The target is an RHS repeat domain-containing protein from Gammaproteobacteria, possibly a single domain of it.

Target sequence: VNTRYEYDGLGNLTRLVSPDSGTTTFEHDAAGNVIRRTDARGTVTEYRYDALNRLIERHSPSDPSLDVQYRYDLTADGNKGIGRL

Starting antibody Fv, with heavy chain (HC) and light chain (LC) each numbered sequentially: VH: DVQLQESGPSLVKPSQTLSLTCSVTGDSISSGQWSWIRKFPGNRLEYMGYVNYEGDAHYNPSLKSRISITRDTSKNQYYLDLNSVTTEDTATYYCANFILEYWGQGTLVTVSA VL: DIVLTQSPATLSVTPGNSVSLSCRASQSLSVFLHWYQQKSHESPRLLIKYADILESGIPSRFSGSGSGTDFTLSINSVETEDFGMYFCQQSRETIATFGGGTKLEIK

Co-folded model of the target and the binder:
Amino acid sequence: VNTRYEYDGLGNLTRLVSPDSGTTTFEHDAAGNVIRRTDARGTVTEYRYDALNRLIERHSPSDPSLDVQYRYDLTADGNKGIGRL
Amino acid sequence: DVQLQESGPSLVKPSQTLSLTCSVTGDSISSGQWSWIRKFPGNRLEYMGYVNYEGDAHYNPSLKSRISITRDTSKNQYYLDLNSVTTEDTATYYCANFILEYWGQGTLVTVSA
Amino acid sequence: DIVLTQSPATLSVTPGNSVSLSCRASQSLSVFLHWYQQKSHESPRLLIKYADILESGIPSRFSGSGSGTDFTLSINSVETEDFGMYFCQQSRETIATFGGGTKLEIK
């Protein structure tokens, strides 16, 4: 039996069932961005996006020392940037 | 359809240990993380702690020396023990999953002589 | 410790009118703030997650807004079933904290 994938009515992946890694679930915002991932161990990762739907934060509620901020440098056209981890 | 149900005594005497059980149905507790929360008279909510998928517990520092959260995966249950209770521990106690989406119905525990 | 301050403590409203409830954080939460309703003799019910995302099954008259330190729960056209307590909760830190609550009451 292979990996199974489940989707909501908008085509977003909501659940992944792997024989090796178990079940992972996903929640989405209205734009289809993943805002929460819960792995088979129950470990939660949360995501924040800017108005351009670019990832700007990954948050680990059970261990916030693992949090990552992403910053996009402004340029003359206002949106060219360098993300950082 | 994950459901959580608290059980245990409704009355505990001061200085004793308050012990509660949460029974979980509709999912295995070994694949998730599970919390205890209480609501005091006057509607103040306090997060007490959680147990992770490995059975390791993490506690609110305000309770650190008095609280124990454990689990039994064969019974699909997890437990709260709160030592040395006083009347200030009178509250409604809830079990819930880690992200606080699924809650039990709550059980009122009164600490009184 | 992250302190969440909710205001007002009590809101009296006639059904059909709209209300807004405030939650202010002592430090930035980004968007990791959630709203709960609790009616008498019931457990808390999640309404809004991540500041502005409506939980499945919650009526669309509820909405959330804000980020950082200032957050708002709005209820358009309050219905009689909406009366009760409302709490905000942060998930920025591992040990969650809750606001002190706002009681929404008739008239």

All structures and mutation effects here come from computational prediction, and none has been measured.

The first trial mutates HC phenylalanine 98 to proline, which our model estimates greatly diminishes binding. Phe98, in CDR-H3, rests against Pro61 and Ser62 in a target loop. With proline, the antibody cannot be placed reliably on the target. Proline both removes the aromatic ring and constrains the backbone, and either could be responsible.

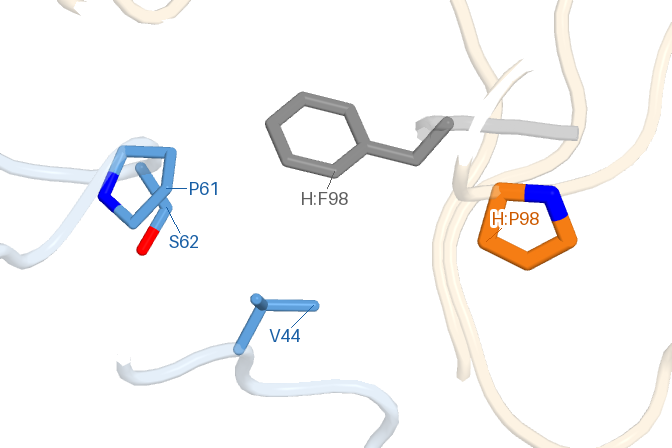
HC phenylalanine 98 to proline, with the old side chain in gray, the new one in orange, and target Val44, Pro61 and Ser62 in blue. Each close-up shows one of several predicted models, with close polar atoms joined by dashes; the text follows the consensus of the predictions, so the two can differ.

As far as predicted binding goes, LC threonine 94 to methionine is detrimental. Thr94, in CDR-L3, hydrogen bonds to the backbone of target Pro61 and lies against Ser62. Methionine keeps the Ser62 contact and reaches Pro64, but loses the hydrogen bond. The added nonpolar contact apparently does not make up for a short, polar side chain.

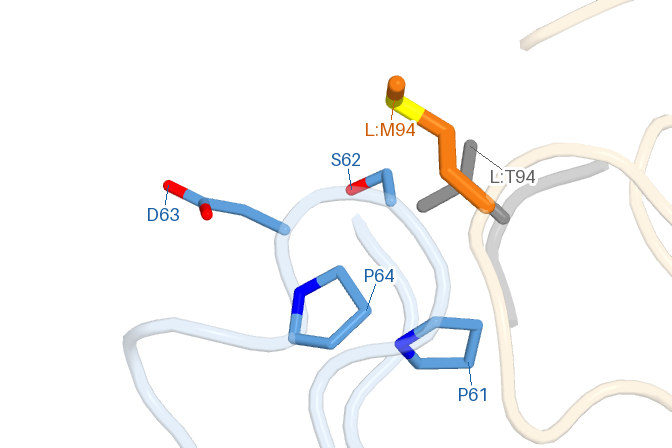
LC threonine 94 to methionine, beside target residues Pro61 through Pro64.

The variant LC phenylalanine 32 to glutamine is predicted to be strongly affinity-lowering. The CDR-L1 ring lies across target Glu46, Glu57 and His59, and without it the model finds no dependable binding arrangement. Although these target residues are polar, they seem to favor a broad, flat partner over a flexible amide.

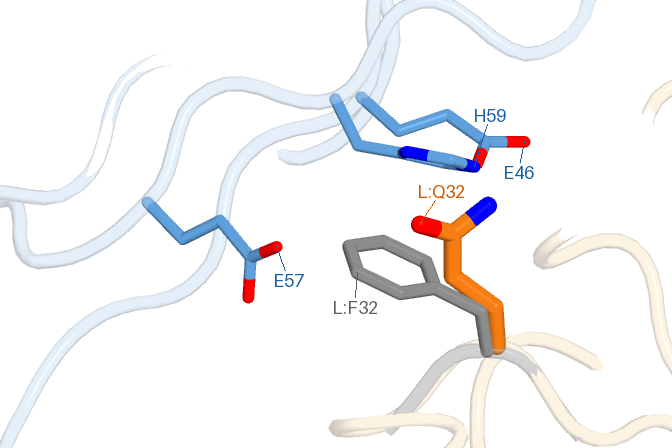
LC phenylalanine 32 to glutamine, overlaid on the earlier design's pose, with target Glu46, Glu57 and His59.

Our model estimates that HC isoleucine 99 to leucine leaves binding essentially unchanged. Both isomers sit in CDR-H3 against target Arg36 and Val44, so the position of the branch seems to matter little. The starting design remains the baseline.

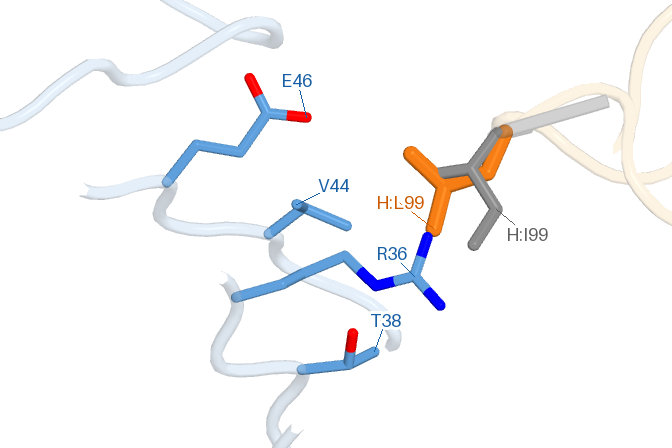
HC isoleucine 99 to leucine, with target Arg36, Thr38, Val44 and Glu46.

For modelled binding, LC valine 31 to alanine is beneficial. This CDR-L1 residue touches target Arg48 both before and after, so the contacts do not explain the gain. The smaller side chain may simply be easier to accommodate beside the arginine. LC Ala31 joins the baseline.

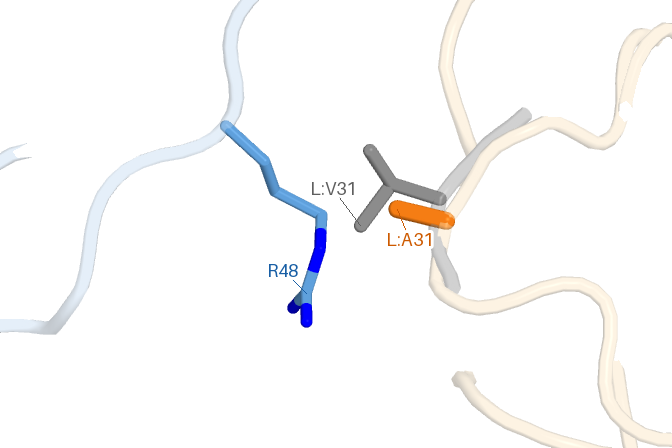
LC valine 31 to alanine, next to target Arg48.

The variant LC serine 91 to tyrosine is computed to be sharply affinity-lowering. Ser91, in CDR-L3, hydrogen bonds through its backbone to target His59. Tyrosine instead hydrogen bonds to Glu46 and presses against Glu46 and Pro61, while LC Arg92 gains contact with His59. Both the Ser91 bond and the one from LC Thr94 to target Pro61 disappear, suggesting that the bulky ring pushes CDR-L3 out of position.

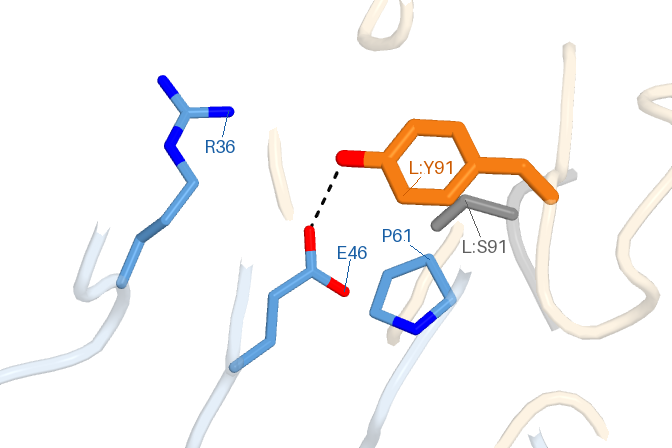
LC serine 91 to tyrosine, with target Arg36, Glu46 and Pro61.

Our model estimates that HC serine 31 to glutamate makes little difference to binding. Ser31, in CDR-H1, shares a backbone-to-backbone hydrogen bond with target Gly42. Glutamate only grazes Ala40, Arg41 and Gly42, and forms no salt bridge with the arginine. Losing the backbone bond appears to cost little, and the baseline keeps serine.

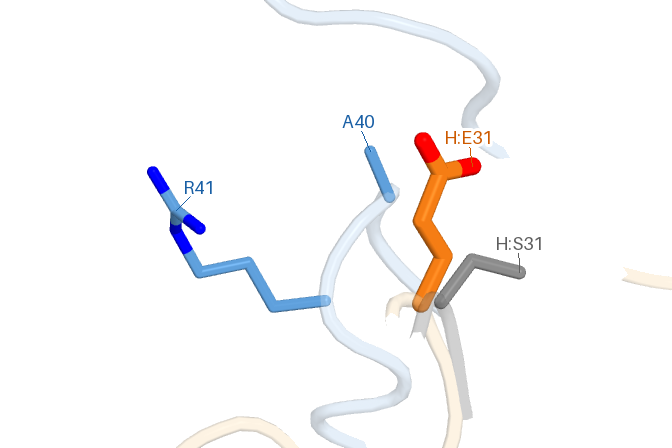
HC serine 31 to glutamate, near target Ala40 and Arg41.

In terms of expected binding, LC arginine 92 to leucine is detrimental. Arg92, in CDR-L3, makes a salt bridge with target Glu57 and a backbone hydrogen bond to His59. Leucine preserves the backbone bond but has no charge to offer the glutamate, which probably accounts for the drop.

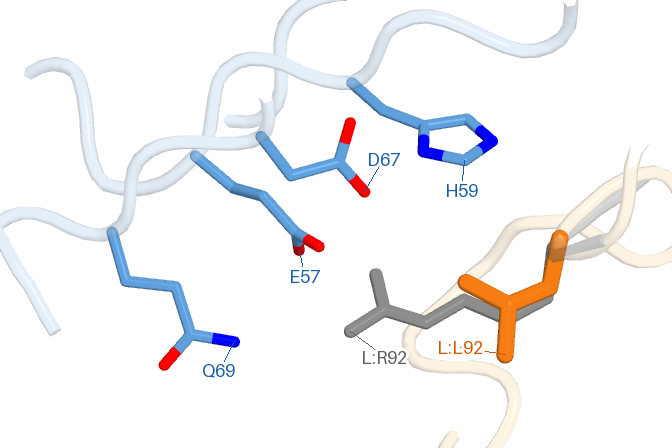
LC arginine 92 to leucine, with target Glu57, His59, Asp67 and Gln69.

The variant LC tyrosine 50 to phenylalanine is predicted to be affinity-enhancing. In the baseline, this CDR-L2 tyrosine contacts target Ile35 and Glu46 and hydrogen bonds to the latter. Phenylalanine gives up that bond and lies against Ile35, Arg36 and Glu46. A plain ring may settle better on the isoleucine and the nonpolar stems of the charged residues.

The nearby charges also rearrange, which makes the cause less certain. Target Arg36 loses its salt bridge with HC Glu101 but is no longer close to the like-charged LC Lys49, and LC Glu55 comes near target Glu27. LC Phe50 is carried forward alongside Ala31.

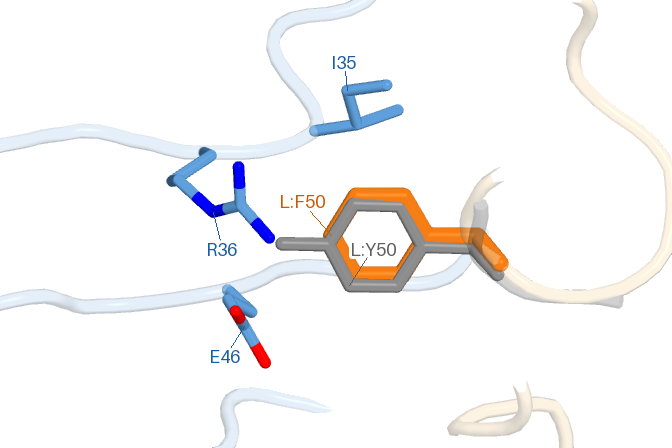
LC tyrosine 50 to phenylalanine, with target Ile35, Arg36 and Glu46.

Our model estimates that LC threonine 94 to histidine diminishes binding. Histidine still touches target Ser62, but its hydrogen bond with Pro61 runs backbone to backbone, replacing the one threonine makes. HC Phe98 also loses contact with Ser62, a hint that the larger residue disturbs how both chains meet this loop.

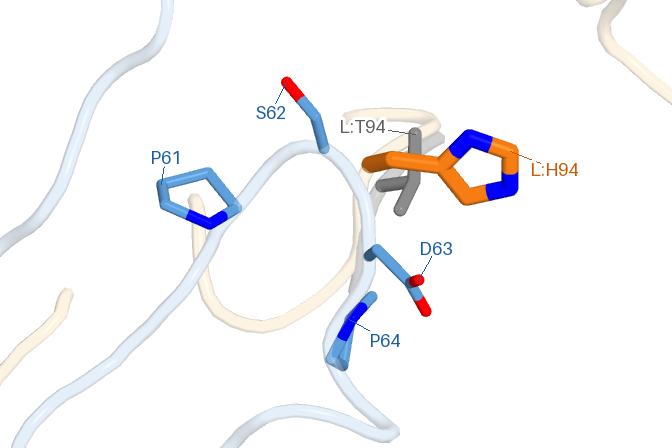
LC threonine 94 to histidine, beside target residues Pro61 through Pro64.

As far as predicted binding goes, HC isoleucine 99 to valine is neutral. Valine is one carbon shorter yet still reaches target Arg36 and Val44. Together with the leucine trial, this suggests that any of these branched hydrophobic residues will serve. Isoleucine stays in the baseline.

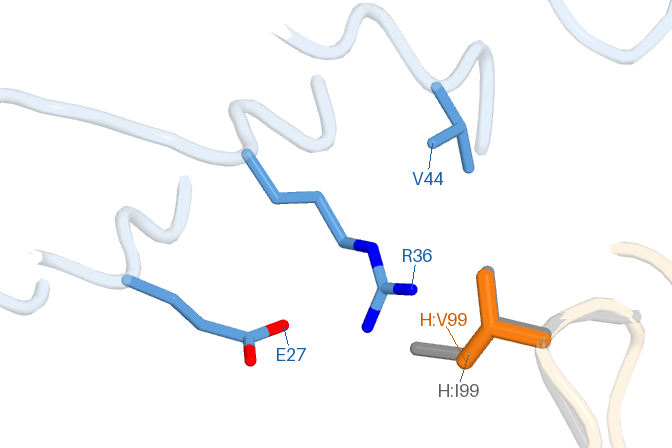
HC isoleucine 99 to valine, with target Glu27, Arg36 and Val44.

The variant LC threonine 94 to tyrosine is modelled as strongly affinity-lowering. Like histidine, tyrosine touches target Ser62 and trades threonine's hydrogen bond for a backbone-to-backbone one with Pro61. The contacts alone do not explain the steeper fall. Methionine, histidine and tyrosine are all larger than threonine, so limited room is a plausible common cause.

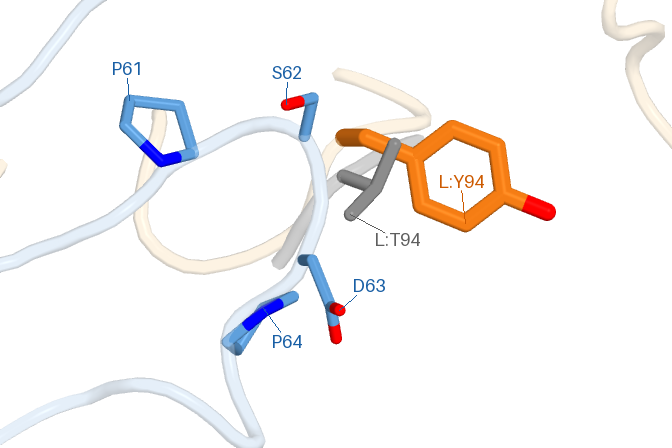
LC threonine 94 to tyrosine, beside target residues Pro61 through Pro64.

Our model estimates that HC glutamine 33 to glycine weakens binding. Gln33, in CDR-H1, leans on target Gly42 and hydrogen bonds to its backbone, whereas glycine makes no consistent contact. A target glycine leaves its backbone accessible, and a polar side chain long enough to reach it seems useful.

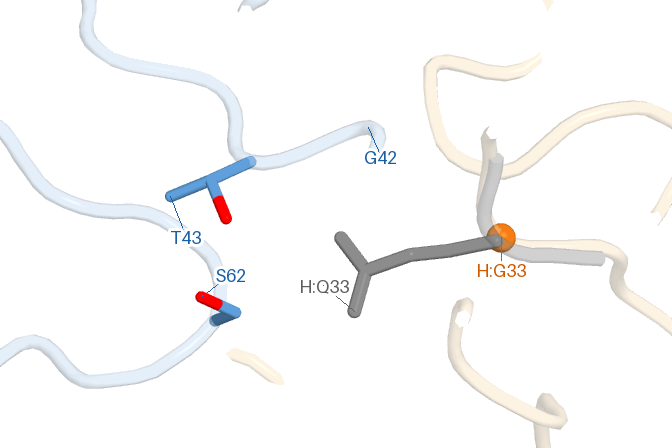
HC glutamine 33 to glycine, with target Gly42, Thr43 and Ser62.

For computed binding, HC tyrosine 53 to phenylalanine is neutral. Either CDR-H2 ring rests against target Arg41. The tyrosine hydrogen bonds to Arg41 in the starting design but no longer does in the baseline, which fits a dispensable hydroxyl. The mutation is not retained.

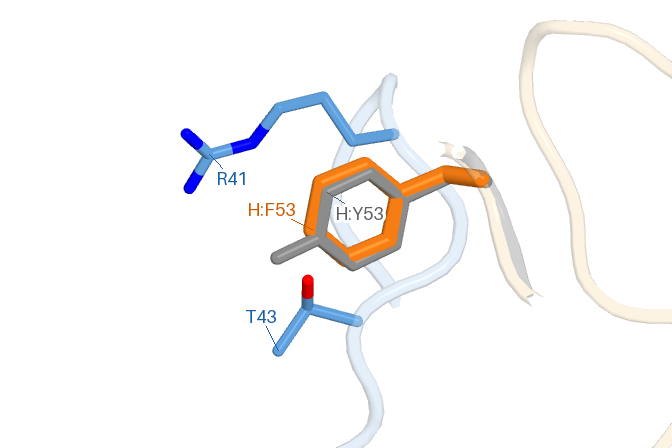
HC tyrosine 53 to phenylalanine, with target Arg41 and Thr43.

The variant LC phenylalanine 32 to tryptophan is predicted to be affinity-enhancing. In the baseline, Phe32 covers target Glu46, Arg48, Glu57 and His59. Tryptophan keeps all of these, extends to Tyr47 and adds a hydrogen bond to Glu57, which its indole NH can donate. Meanwhile, LC Ser30 stops pressing against Arg48, and LC Arg92 loses its salt bridges with target Glu57 and Asp67.

The wider ring and new bond apparently outweigh those losses. Since glutamine can also donate hydrogen bonds, the aromatic surface is likely the main requirement. LC Trp32 enters the baseline.

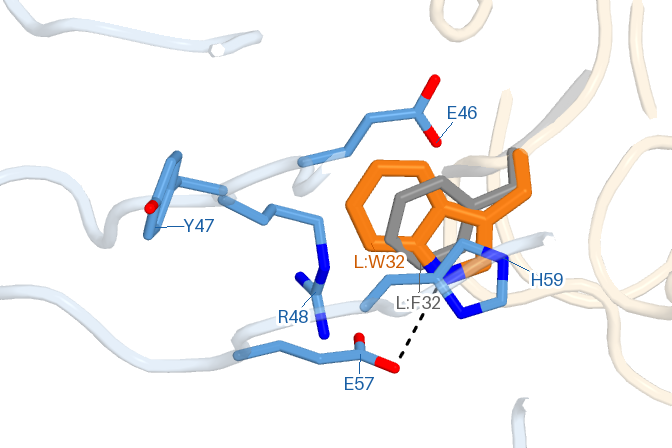
LC phenylalanine 32 to tryptophan, with target Glu46, Tyr47, Arg48, Glu57 and His59.

Our model estimates that HC serine 31 to threonine has no appreciable effect on binding. The backbone hydrogen bond with target Gly42 persists and the extra methyl group adds no contact, so the baseline is unchanged.

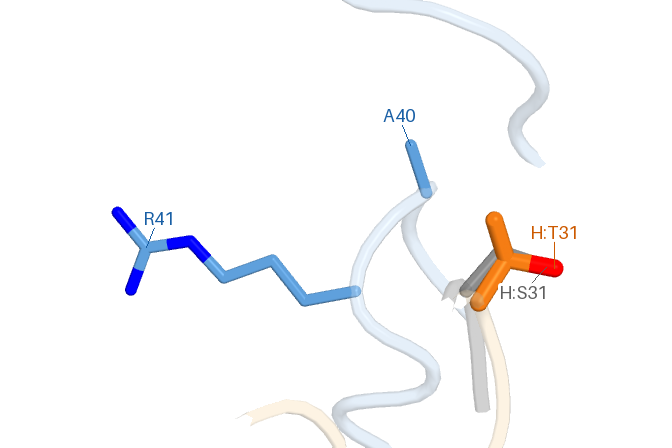
HC serine 31 to threonine, near target Ala40 and Arg41.

As far as expected binding goes, HC serine 31 to glutamine is neutral. Glutamine likewise keeps the backbone bond to target Gly42 and gains nothing from its length. With glutamate and threonine also tolerated, the side chain here seems to contribute little, and serine stays.

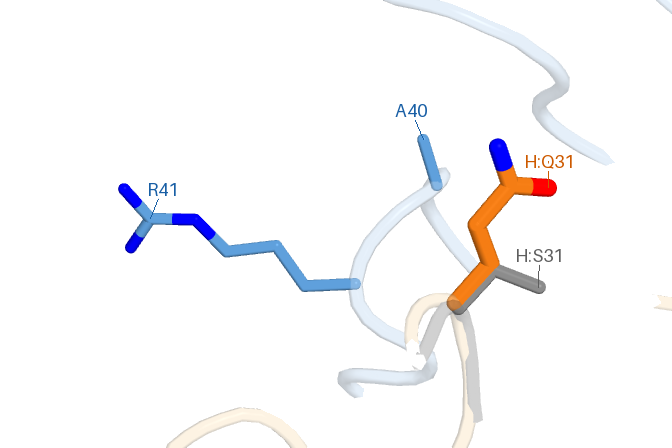
HC serine 31 to glutamine, near target Ala40 and Arg41.

The variant LC phenylalanine 50 to tryptophan is computed to be affinity-lowering. Tryptophan keeps the contacts with target Ile35, Arg36 and Glu46 and adds a hydrogen bond to Glu46. HC Glu101 regains its salt bridge with Arg36, and LC Glu55 is no longer near Glu27, but LC Ile53 loses contact with Ile35. Both tyrosine and tryptophan bond to Glu46 and both trail phenylalanine, so a close nonpolar fit around Ile35 may matter more than that bond.

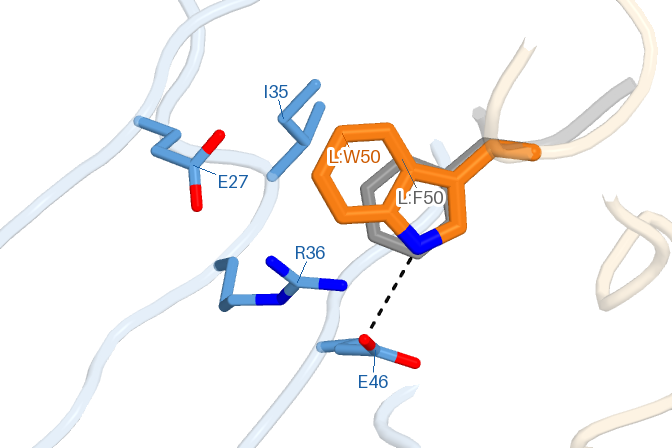
LC phenylalanine 50 to tryptophan, with target Glu27, Ile35, Arg36 and Glu46.

The best design carries three LC mutations: valine 31 to alanine, phenylalanine 32 to tryptophan and tyrosine 50 to phenylalanine. It is predicted to bind far better than the starting design, with a confidently modelled interface.

Final sequences: VH: DVQLQESGPSLVKPSQTLSLTCSVTGDSISSGQWSWIRKFPGNRLEYMGYVNYEGDAHYNPSLKSRISITRDTSKNQYYLDLNSVTTEDTATYYCANFILEYWGQGTLVTVSA VL: DIVLTQSPATLSVTPGNSVSLSCRASQSLSAWLHWYQQKSHESPRLLIKFADILESGIPSRFSGSGSGTDFTLSINSVETEDFGMYFCQQSRETIATFGGGTKLEIK

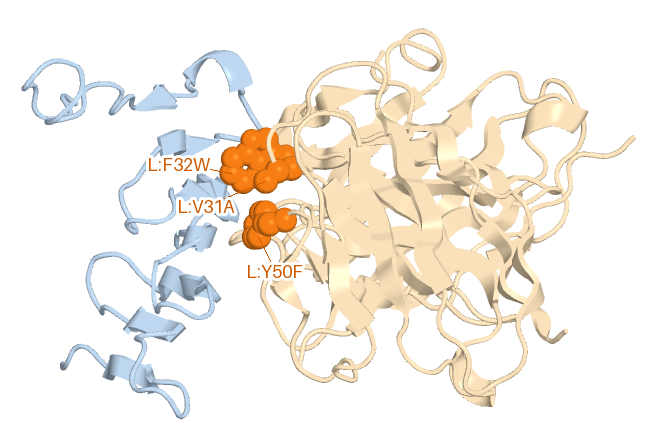
The final complex, with the target in pale blue, the antibody in pale orange and the side chains that differ from the start as orange spheres.

Against this target, the predictions favor aromatic rings matched to each patch. LC position 32 does best with tryptophan, spanning target Glu46, Tyr47, Arg48, Glu57 and His59, with a small alanine next door at LC 31. LC position 50 does best with phenylalanine over target Ile35, Arg36 and Glu46, and HC Phe98 is worth keeping against Pro61 and Ser62.

The favored polar contacts are LC Ser91 to target His59, LC Thr94 to the Pro61 backbone and HC Gln33 to the Gly42 backbone. Arginine beats leucine at LC 92, though that comparison predates Trp32 and the loss of the salt bridges. There is more freedom at HC 31 among the polar residues tried, at HC 53 between tyrosine and phenylalanine, and at HC 99 among branched hydrophobic residues.

The predictions argue against bulk at LC 91 and 94, proline at HC 98, glycine at HC 33 and removing the ring at LC 32. They also discourage pursuing a hydrogen bond to target Glu46 at the expense of fit, since tyrosine at LC 91 and tyrosine or tryptophan at LC 50 all make one and all fare worse than the residues finally kept.